The target is a monooxygenase from Rubrobacter.

Target sequence: MHVQIITFGLAGLSDEEYRSNCEAIAPAFTQLPGLIGKTWLANAETNTYGGVYLWRDRRAMENYEASDIYRGMLANPHLVGVNARSFSVIEAATSVTSNLDGPDRYEPETRLQYAPGGAVFLP

Starting minibinder: SKEEINERLDEQLFDAKNAKNPNSKLAALFFMIDFLEFRLKDKEIRRRFIRILMRILEKSPDMPKKGRKFLRKQMEKILKEDEKSQ

Predicted complex (target, then binder):
């Protein structure tokens, strides 16, 4: 699996308008070949928006980057400072932390606690 | 070239007209409109295809409601901007 992180700021488009546009067009993204999932991102405090894309493999991501959809995003004057980064997934480590909020999340022993001053200890 | 652009758009238009899945039709229309707005410079070609896409949209009541409204608004905006003269 391959992860792509795309960020940008908004120009001439409000937080509310952008969020509404995302909701309107999200069904179209279900049709992207090899897209497993997309997390749509918003931070109005820093004017930073974007998405985290989970791709089946690197080739699916590269096909998206060559697409008119991607090129349209780069040409859109409402999306400024487009930044894209991608990563392979460290599968074994990711598997250990993939289901922390799952059905068996009850934990008799407590997690680490942070003392005043930032020291770490087990209860 | 203009010939290549028109051929490409005609192929995408055929796909949009024949898409049976509402999300596939939304995707086809959205991506064509996005290309016409941000990547195509020829206003005559843009206006011609936008008007065809509006007819397809009107004949597609099964598309996601918010998507239909958004696409209609975007197409109307593009036609308005092209009419402002440059």
């Amino acid at each position: 699996m391959h992860v792509q992180i795309i960020t940008f700021g908004l120009a001439g488009l409000s937080d509310e308008e952008y969020r509404s546009n995302c909701e309107a067009i999200a069904p179209a993204f279900t049709q992207l070949p090899g897209l497993i999932g997309k997390t749509w991102l918003a931070n109005a405090e820093t004017n930073t928006y974007g998405g985290v894309y989970l791709w089946r493999d690197r080739r699916a991501m590269e096909n998206y980057e060559a697409s008119d959809i991607y090129r349209g995003m780069l040409a859109n004057p409402h999306l400024v400072g487009v930044n894209a980064r991608s990563f392979s997934v460290i599968e074994a480590a990711t598997s250990v932390t993939s289901n922390l909020d799952g059905p068996d999340r009850y934990e008799p022993e407590t997690r680490l606690q942070y003392a005043p001053g930032g020291a770490v200890f087990l209860p | 070239s203009k010939e290549e652009i028109n051929e490409r758009l005609d192929e995408q238009l055929f796909d949009a007209k024949n898409a049976k899945n509402p999300n596939s039709k939304l995707a086809a229309l959205f991506f064509m409109i996005d290309f016409l707005e941000f990547r195509l410079k020829d206003k005559e070609i843009r206006r011609r295809f936008i008007r065809i896409l509006m007819r397809i949209l009107e004949k597609s009541p099964d598309m996601p409601k918010k998507g239909r409204k958004f696409l209609r608004k975007q197409m109307e905006k593009i036609l308005k901007e092209d009419e402002k003269s440059q």

All structures and changes in binding described here are computed predictions, not measurements.

## Step 1: R39L and F70L

Problem: What happens when leucine enters the binder's helices 2 and 4, through R39L and F70L?

Solution: Predicted affinity decreases, so the starting design remains the current lead. There, R39 forms a salt bridge with target D68, and F70 rests against target N21 and A24. Leucine offers neither the charge nor the broad ring. Either loss could matter, but the variant cannot be placed reliably enough to read its contacts.

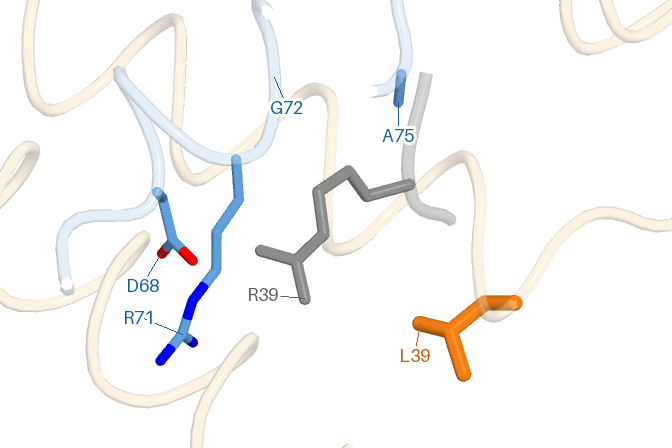
R39L overlaid on the earlier pose, with the old side chain gray, the new one orange, and target D68, R71, G72 and A75 blue. Dashes in these pictures mark polar contacts in a single prediction; some don't hold up in repeat predictions, and the text doesn't count them.

## Step 2: R8N and R39W

Problem: How does the binder fare with R8N in helix 1 and R39W in helix 2?

Solution: It is a poorer predicted binder, and neither substitution is kept. Both arginines pair with target D68 in the current lead. The new geometry is uncertain, but neutral replacements would plausibly leave that acidic residue without its charged partners.

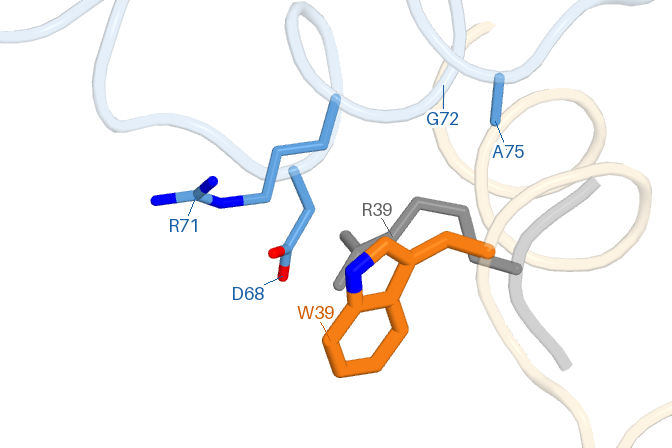
R39W beside target D68, R71, G72 and A75.

## Step 3: R39G

Problem: What does R39G, which removes the side chain entirely, do on its own?

Solution: It is predicted to destabilize the complex severely and is discarded. Although R39 lies against the like-charged target R71, that surface contact and the salt bridge to target D68 appear to outweigh any repulsion. Glycine supplies neither and may also loosen helix 2. No dependable bound structure emerges to separate these explanations.

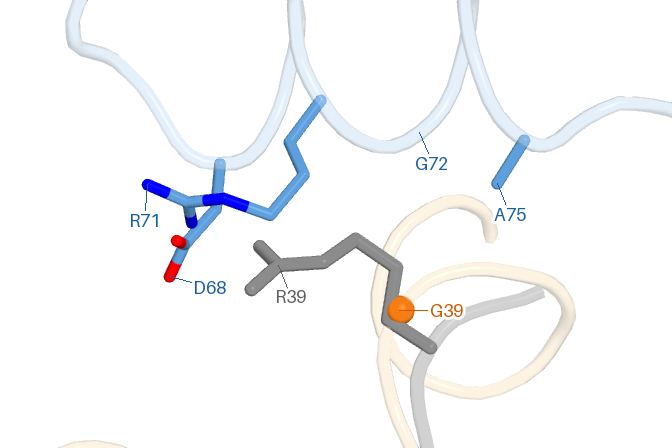
R39G with target D68, R71, G72 and A75.

## Step 4: L26M and A27Q

Problem: What is the effect of L26M and A27Q, neighbors early in helix 2?

Solution: The predicted effect is strongly negative, and the current lead stands. Its L26 touches target P27 and A28, while A27 sits against target A28 and Q31. Flexible methionine or polar glutamine may suit this largely nonpolar patch poorly, though the variant's placement is unresolved and neither can be singled out.

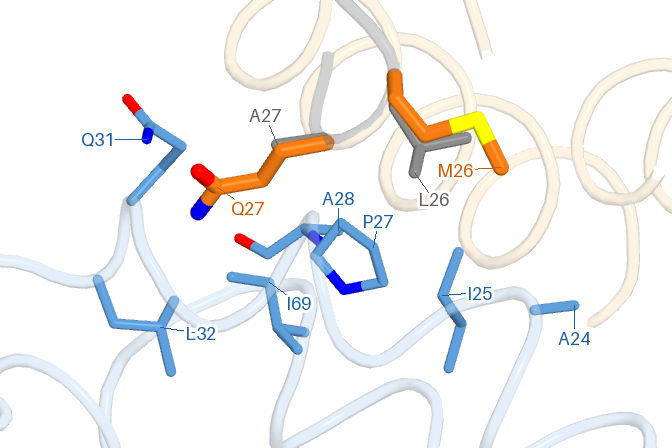
L26M and A27Q overlaid on the earlier pose, near target A24, I25, P27, A28, Q31, L32 and I69.

## Step 5: A27V and F38H

Problem: How does the complex respond to A27V and F38H, toward opposite ends of helix 2?

Solution: Predicted affinity decreases sharply, and the pair is dropped. In the current lead, F38 covers target A75, N76 and P77, where a helix gives way to a loop. Histidine is smaller and more polar, while valine adds a branch near target A28 and favors helices less than alanine does. Without a trustworthy model of the complex, both remain possible causes.

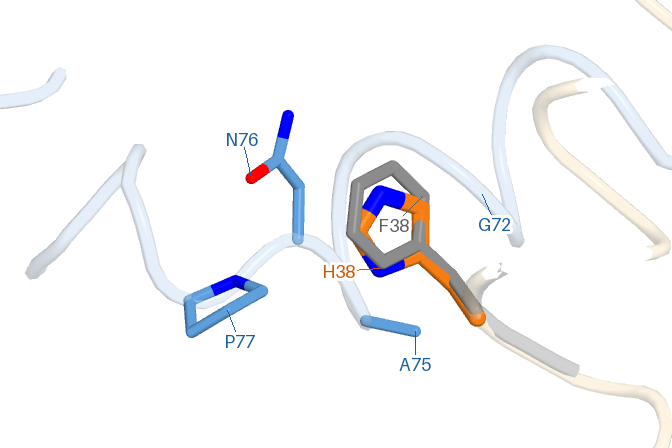
F38H superimposed on the earlier pose, with target G72, A75, N76 and P77.

## Step 6: N23H

Problem: What comes of N23H, at the start of the binder's helix 2?

Solution: It is predicted to impair binding, so asparagine stays. N23 nestles against target P27 and Q31. The larger histidine ring may fit less comfortably there, although its own contacts cannot be assigned with confidence.

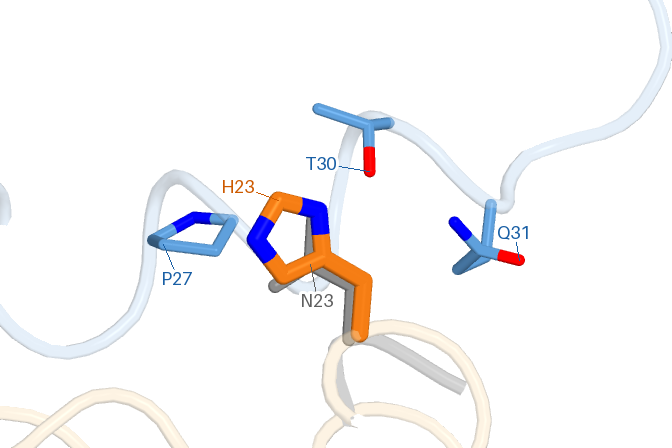
N23H next to target P27, T30 and Q31.

## Step 7: F70W

Problem: Does enlarging an aromatic ring in helix 4, with F70W, make a difference?

Solution: The variant is a poorer predicted binder and is set aside. F70 lies against N21 and A24 on a target helix. Tryptophan's position is uncertain, but the result suggests that this site depends on shape as well as aromatic character.

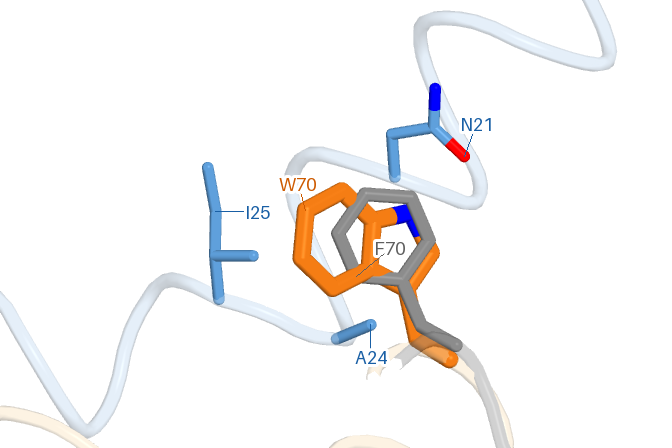
F70W alongside target N21, A24 and I25.

## Step 8: F31T

Problem: What happens when F31T puts a small, polar residue in the middle of helix 2?

Solution: Predicted affinity increases, and F31T joins the current lead. Phenylalanine touched target L32 and I69, whereas threonine meets target D68. Elsewhere, binder Q12 gains a hydrogen bond to target D68, binder N21 gains one to target Q31, and R39 reaches target A75, while A27 loses touch with target Q31. Removing the bulky ring may let the whole binder settle differently.

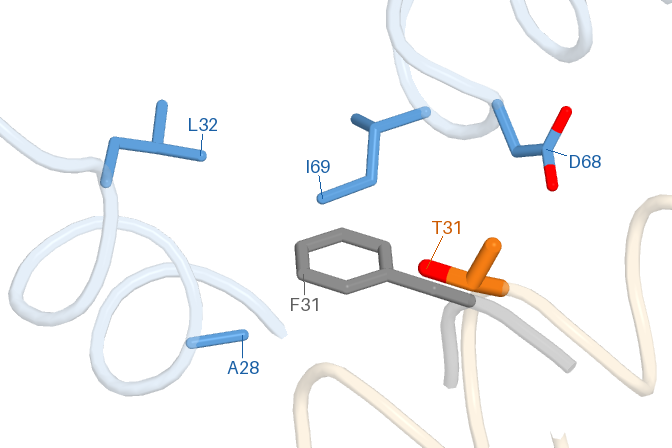
F31T among target A28, L32, D68 and I69.

## Step 9: R39H and G67R

Problem: What if R39H removes an arginine from helix 2 while G67R adds one to helix 4?

Solution: The pair is predicted to impair binding greatly and is not kept. Histidine is short and mostly neutral, an unlikely substitute in the salt bridge between R39 and target D68. G67 only grazes target A24, and a long side chain there could crowd the interface. Both ideas are tentative, since the variant has no well-defined bound position.

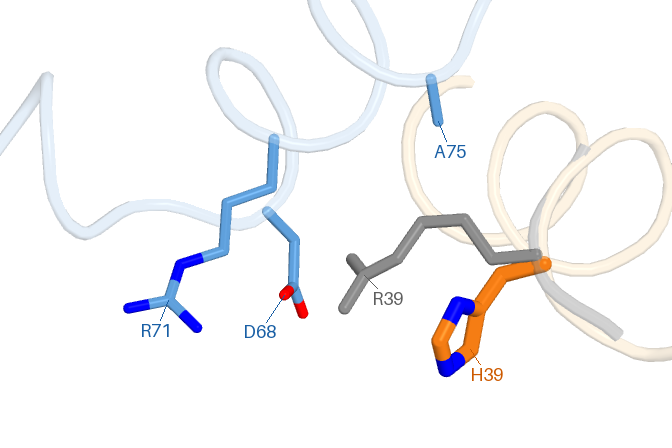
R39H overlaid on the earlier pose, beside target D68, R71 and A75.

## Step 10: N21R and F38N

Problem: How do N21R, in a binder loop, and F38N, in helix 2, play out together?

Solution: The predicted effect is negative, leaving the current lead unchanged. Binder N21 hydrogen-bonds to target Q31, and F38 spreads over target A75, N76 and P77. The new contacts are unclear, but arginine may be too long to preserve the bond, and asparagine lacks the ring's nonpolar surface.

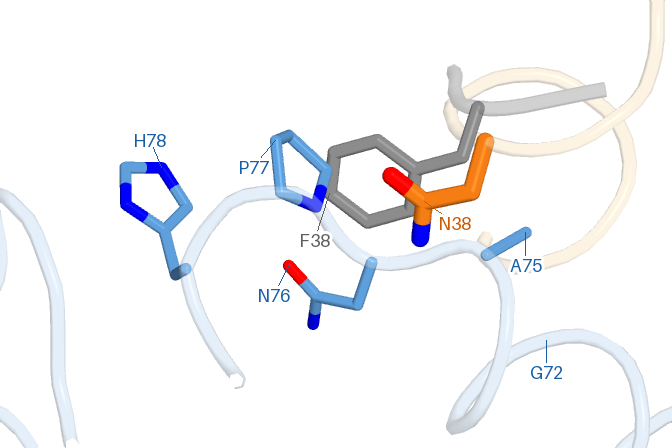
F38N with target G72, A75, N76, P77 and H78.

## Step 11: D34E

Problem: D34E lengthens an acidic side chain in helix 2 by one carbon. What follows?

Solution: It is predicted to stabilize the complex and is carried forward. Both aspartate and glutamate lie against target G72, so the contacts do not explain the gain. Glutamate's greater preference for helices is one possible contribution.

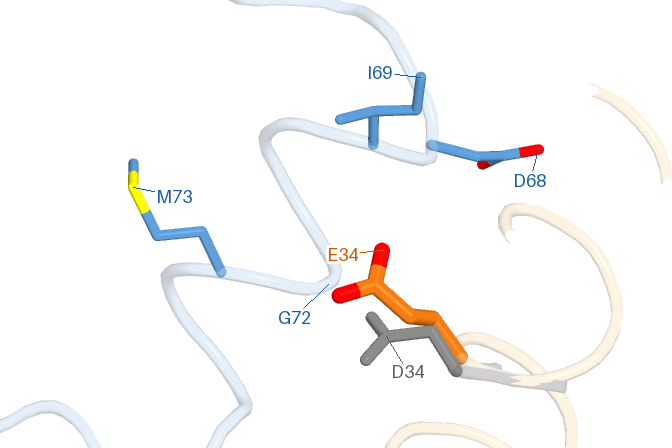
D34E near target D68, I69, G72 and M73.

## Step 12: R8K and A27L

Problem: What results from combining R8K in helix 1 with A27L in helix 2?

Solution: Predicted affinity increases substantially, and both enter the current lead. Lysine preserves the salt bridge that R8 made with target D68. A27 touched only target A28, but leucine also reaches target Q31 and L32. Fuller hydrophobic packing is an appealing explanation, although neither substitution is tested alone and the credit belongs to the pair.

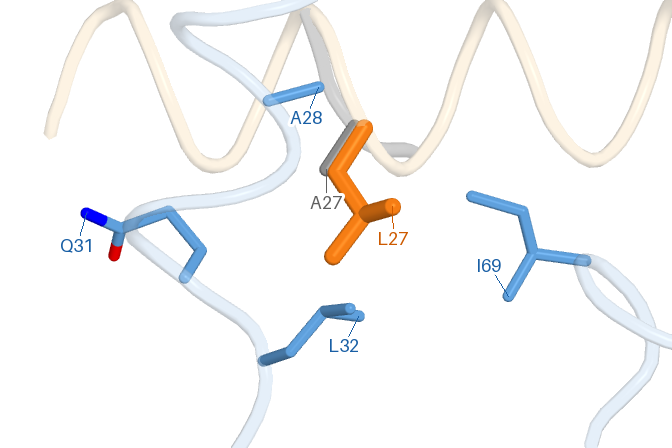
A27L beside target A28, Q31, L32 and I69.

## Step 13: K20P and E34Q

Problem: How does the binder respond to losing two charges, through K20P in a loop and E34Q in helix 2?

Solution: It is a better predicted binder and becomes the current lead. Position 20 makes no lasting target contact before or after, while position 34 shifts from target G72 to I69. Binder T31 moves from target D68 to I69, F35 meets target D68, and F38 adds target G72. In exchange, N23 loses a hydrogen bond to target T30, and R39 leaves target A75.

Removing a negative charge near target D68 may ease repulsion, and proline may stiffen the loop. Their contributions cannot be separated.

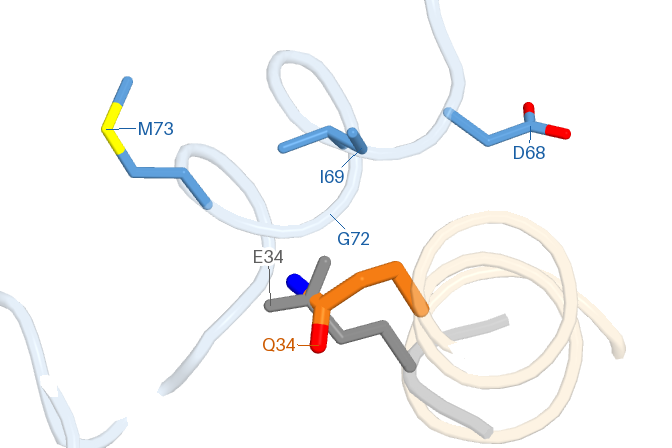
E34Q with target D68, I69, G72 and M73.

## Step 14: E11D

Problem: What does shortening an acidic side chain in helix 1, with E11D, do?

Solution: Predicted affinity is essentially unchanged, and E11 stays. Neither residue engages the target consistently, which probably explains why this conservative swap matters so little.

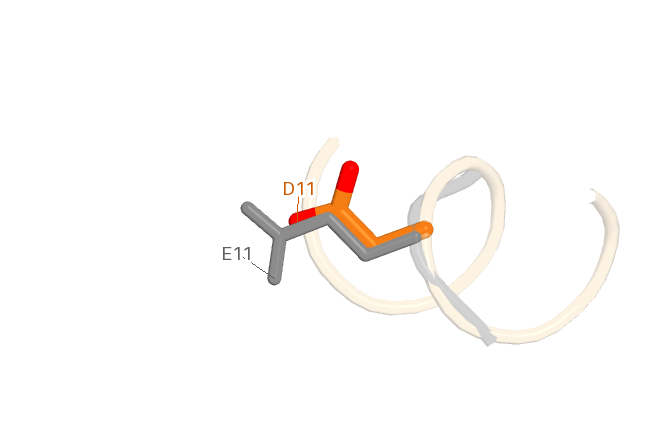
E11D, with no target residue near enough to be drawn.

## Step 15: F30Y and F38Y

Problem: What happens when F30Y and F38Y each add a hydroxyl to a ring in helix 2?

Solution: The predicted effect is about neutral, so neither is adopted. Y30 keeps phenylalanine's contacts with target I25 and I69. Y38 still covers target G72, A75, N76 and P77, and adds a hydrogen bond to N76. Such a bond may only repay the cost of taking its partners away from water.

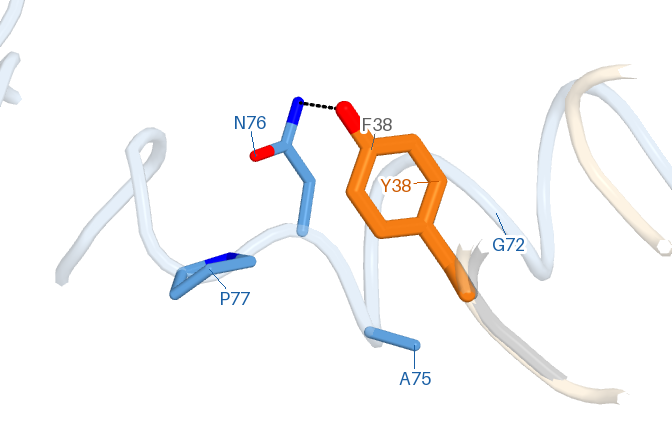
F38Y alongside target G72, A75, N76 and P77.

## Step 16: Q12N and L27Y

Problem: Q12N shortens a side chain in helix 1, and L27Y enlarges one in helix 2. What is the net result?

Solution: The pair is predicted to destabilize the complex markedly and is rejected. N12 loses the hydrogen bond that Q12 made to target D68. Y27 retains leucine's partners and adds target I69. Binder S24 and T31 gain contact with target Q31 and D68, respectively, but binder N21 loses its hydrogen bond to Q31. The shorter amide may fall out of reach, or the ring may force a shift that extra contact cannot repay.

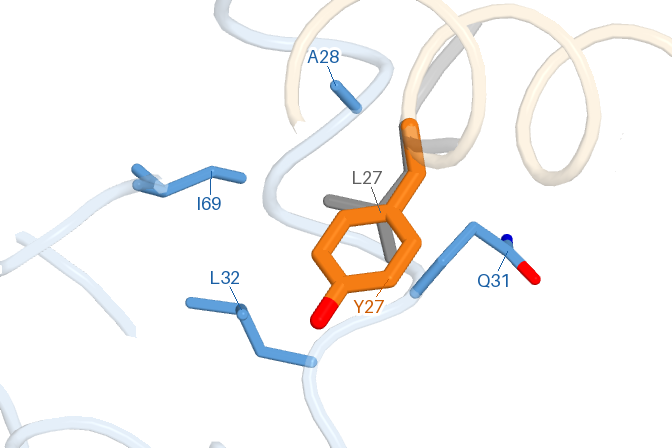
L27Y among target A28, Q31, L32 and I69.

## Step 17: L26V and F38L

Problem: How does helix 2 fare with the smaller hydrophobic residues of L26V and F38L?

Solution: Predicted affinity decreases steeply, and the current lead holds. V26 keeps target A28 but gives up I25 and P27, while L38 keeps target G72 and A75 but gives up N76 and P77. Binder T31, Q34 and F35 also lose contacts, though K8, N23 and S24 gain some. Hydrophobic character alone seems insufficient, and one or both positions probably need reach as well.

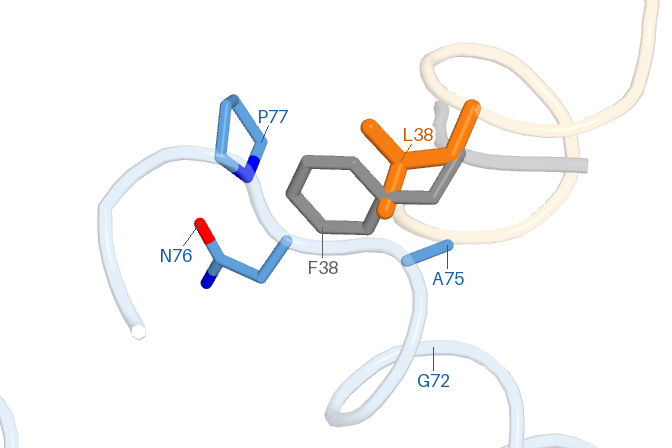
F38L near target G72, A75, N76 and P77.

## Step 18: F30Y

Problem: What does F30Y do without F38Y beside it in helix 2?

Solution: Predicted binding stays about level, and F30 is retained. Either ring rests on target I25 and I69, so the hydroxyl appears to be tolerated. This also suggests that step 15 combined two roughly neutral substitutions, with no large effects canceling out.

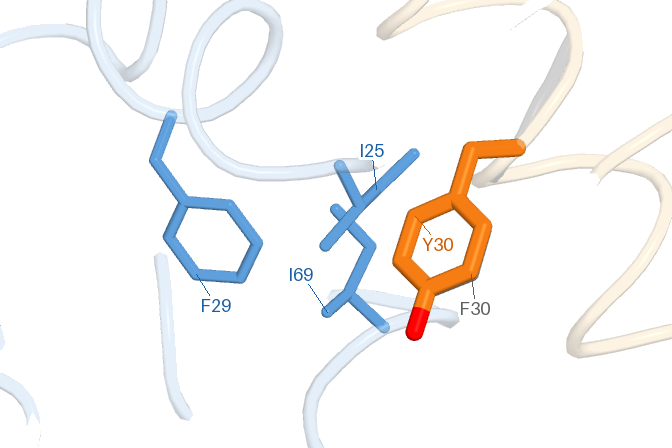
F30Y beside target I25, F29 and I69.

## Step 19: Q34K and R39Y

Problem: What if Q34K and R39Y move a positive charge along helix 2?

Solution: They are predicted to impair binding severely, and neither is kept. Y39 still touches target R71, but the salt bridge to target D68 is gone. K34 abandons glutamine's contact with target I69 and merely brushes D68 and G72. Binder K77 gains a hydrogen bond to target H78, yet neither this nor the relocated charge seems to replace what is lost.

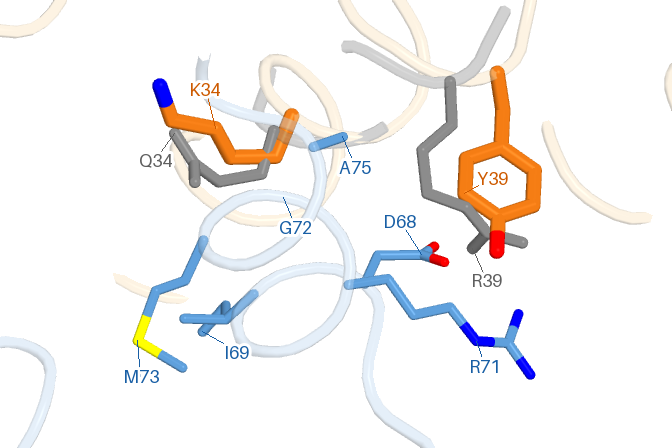
R39Y and Q34K with target D68, I69, R71, G72, M73 and A75.

## The resulting design

The best design overall comes from step 13. It carries R8K, K20P, A27L, F31T and D34Q (by way of D34E), has a confidently modelled interface, and is a far better predicted binder than the starting design.

Final sequence: SKEEINEKLDEQLFDAKNAPNPNSKLLALFTMIQFLEFRLKDKEIRRRFIRILMRILEKSPDMPKKGRKFLRKQMEKILKEDEKSQ

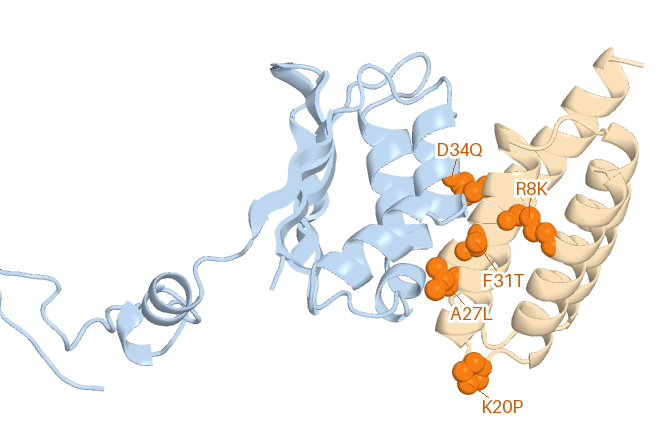
The whole final complex, with the target pale blue, the binder pale orange, and side chains that differ from the start as orange spheres.

## What this target wants from a binder

The predictions favor a hydrophobic face on binder helix 2 with side chains of well-matched size. Leucines at 26 and 27 cover the target's I25 to L32 stretch, an aromatic ring at 30 spans target I25 and I69, and another at 38 reaches from target G72 to P77. Phenylalanine or tyrosine serves at either aromatic site. Between them, threonine is preferred to phenylalanine at 31. At 34, glutamate beats aspartate, and glutamine paired with P20 does better still.

They also favor positive and polar partners around target D68: arginine at 39, a positive side chain at 8, and glutamine at 12. Every variant lacking R39 is a poorer predicted binder, though only glycine is tested alone. Binder N21 and S24 supply hydrogen bonds to target Q31, while helix 4 sets K66 against target E23 and F70 against target N21 and A24.

The clearest substitutions to avoid are R39G, N23H and F70W. Paired substitutions add less certain warnings against smaller residues at 38, valine or methionine at 26, glutamine, valine or tyrosine at 27, and lysine at 34. Overall, the predictions favor filling the nonpolar patches without crowding them, while keeping target D68 paired with positive charge.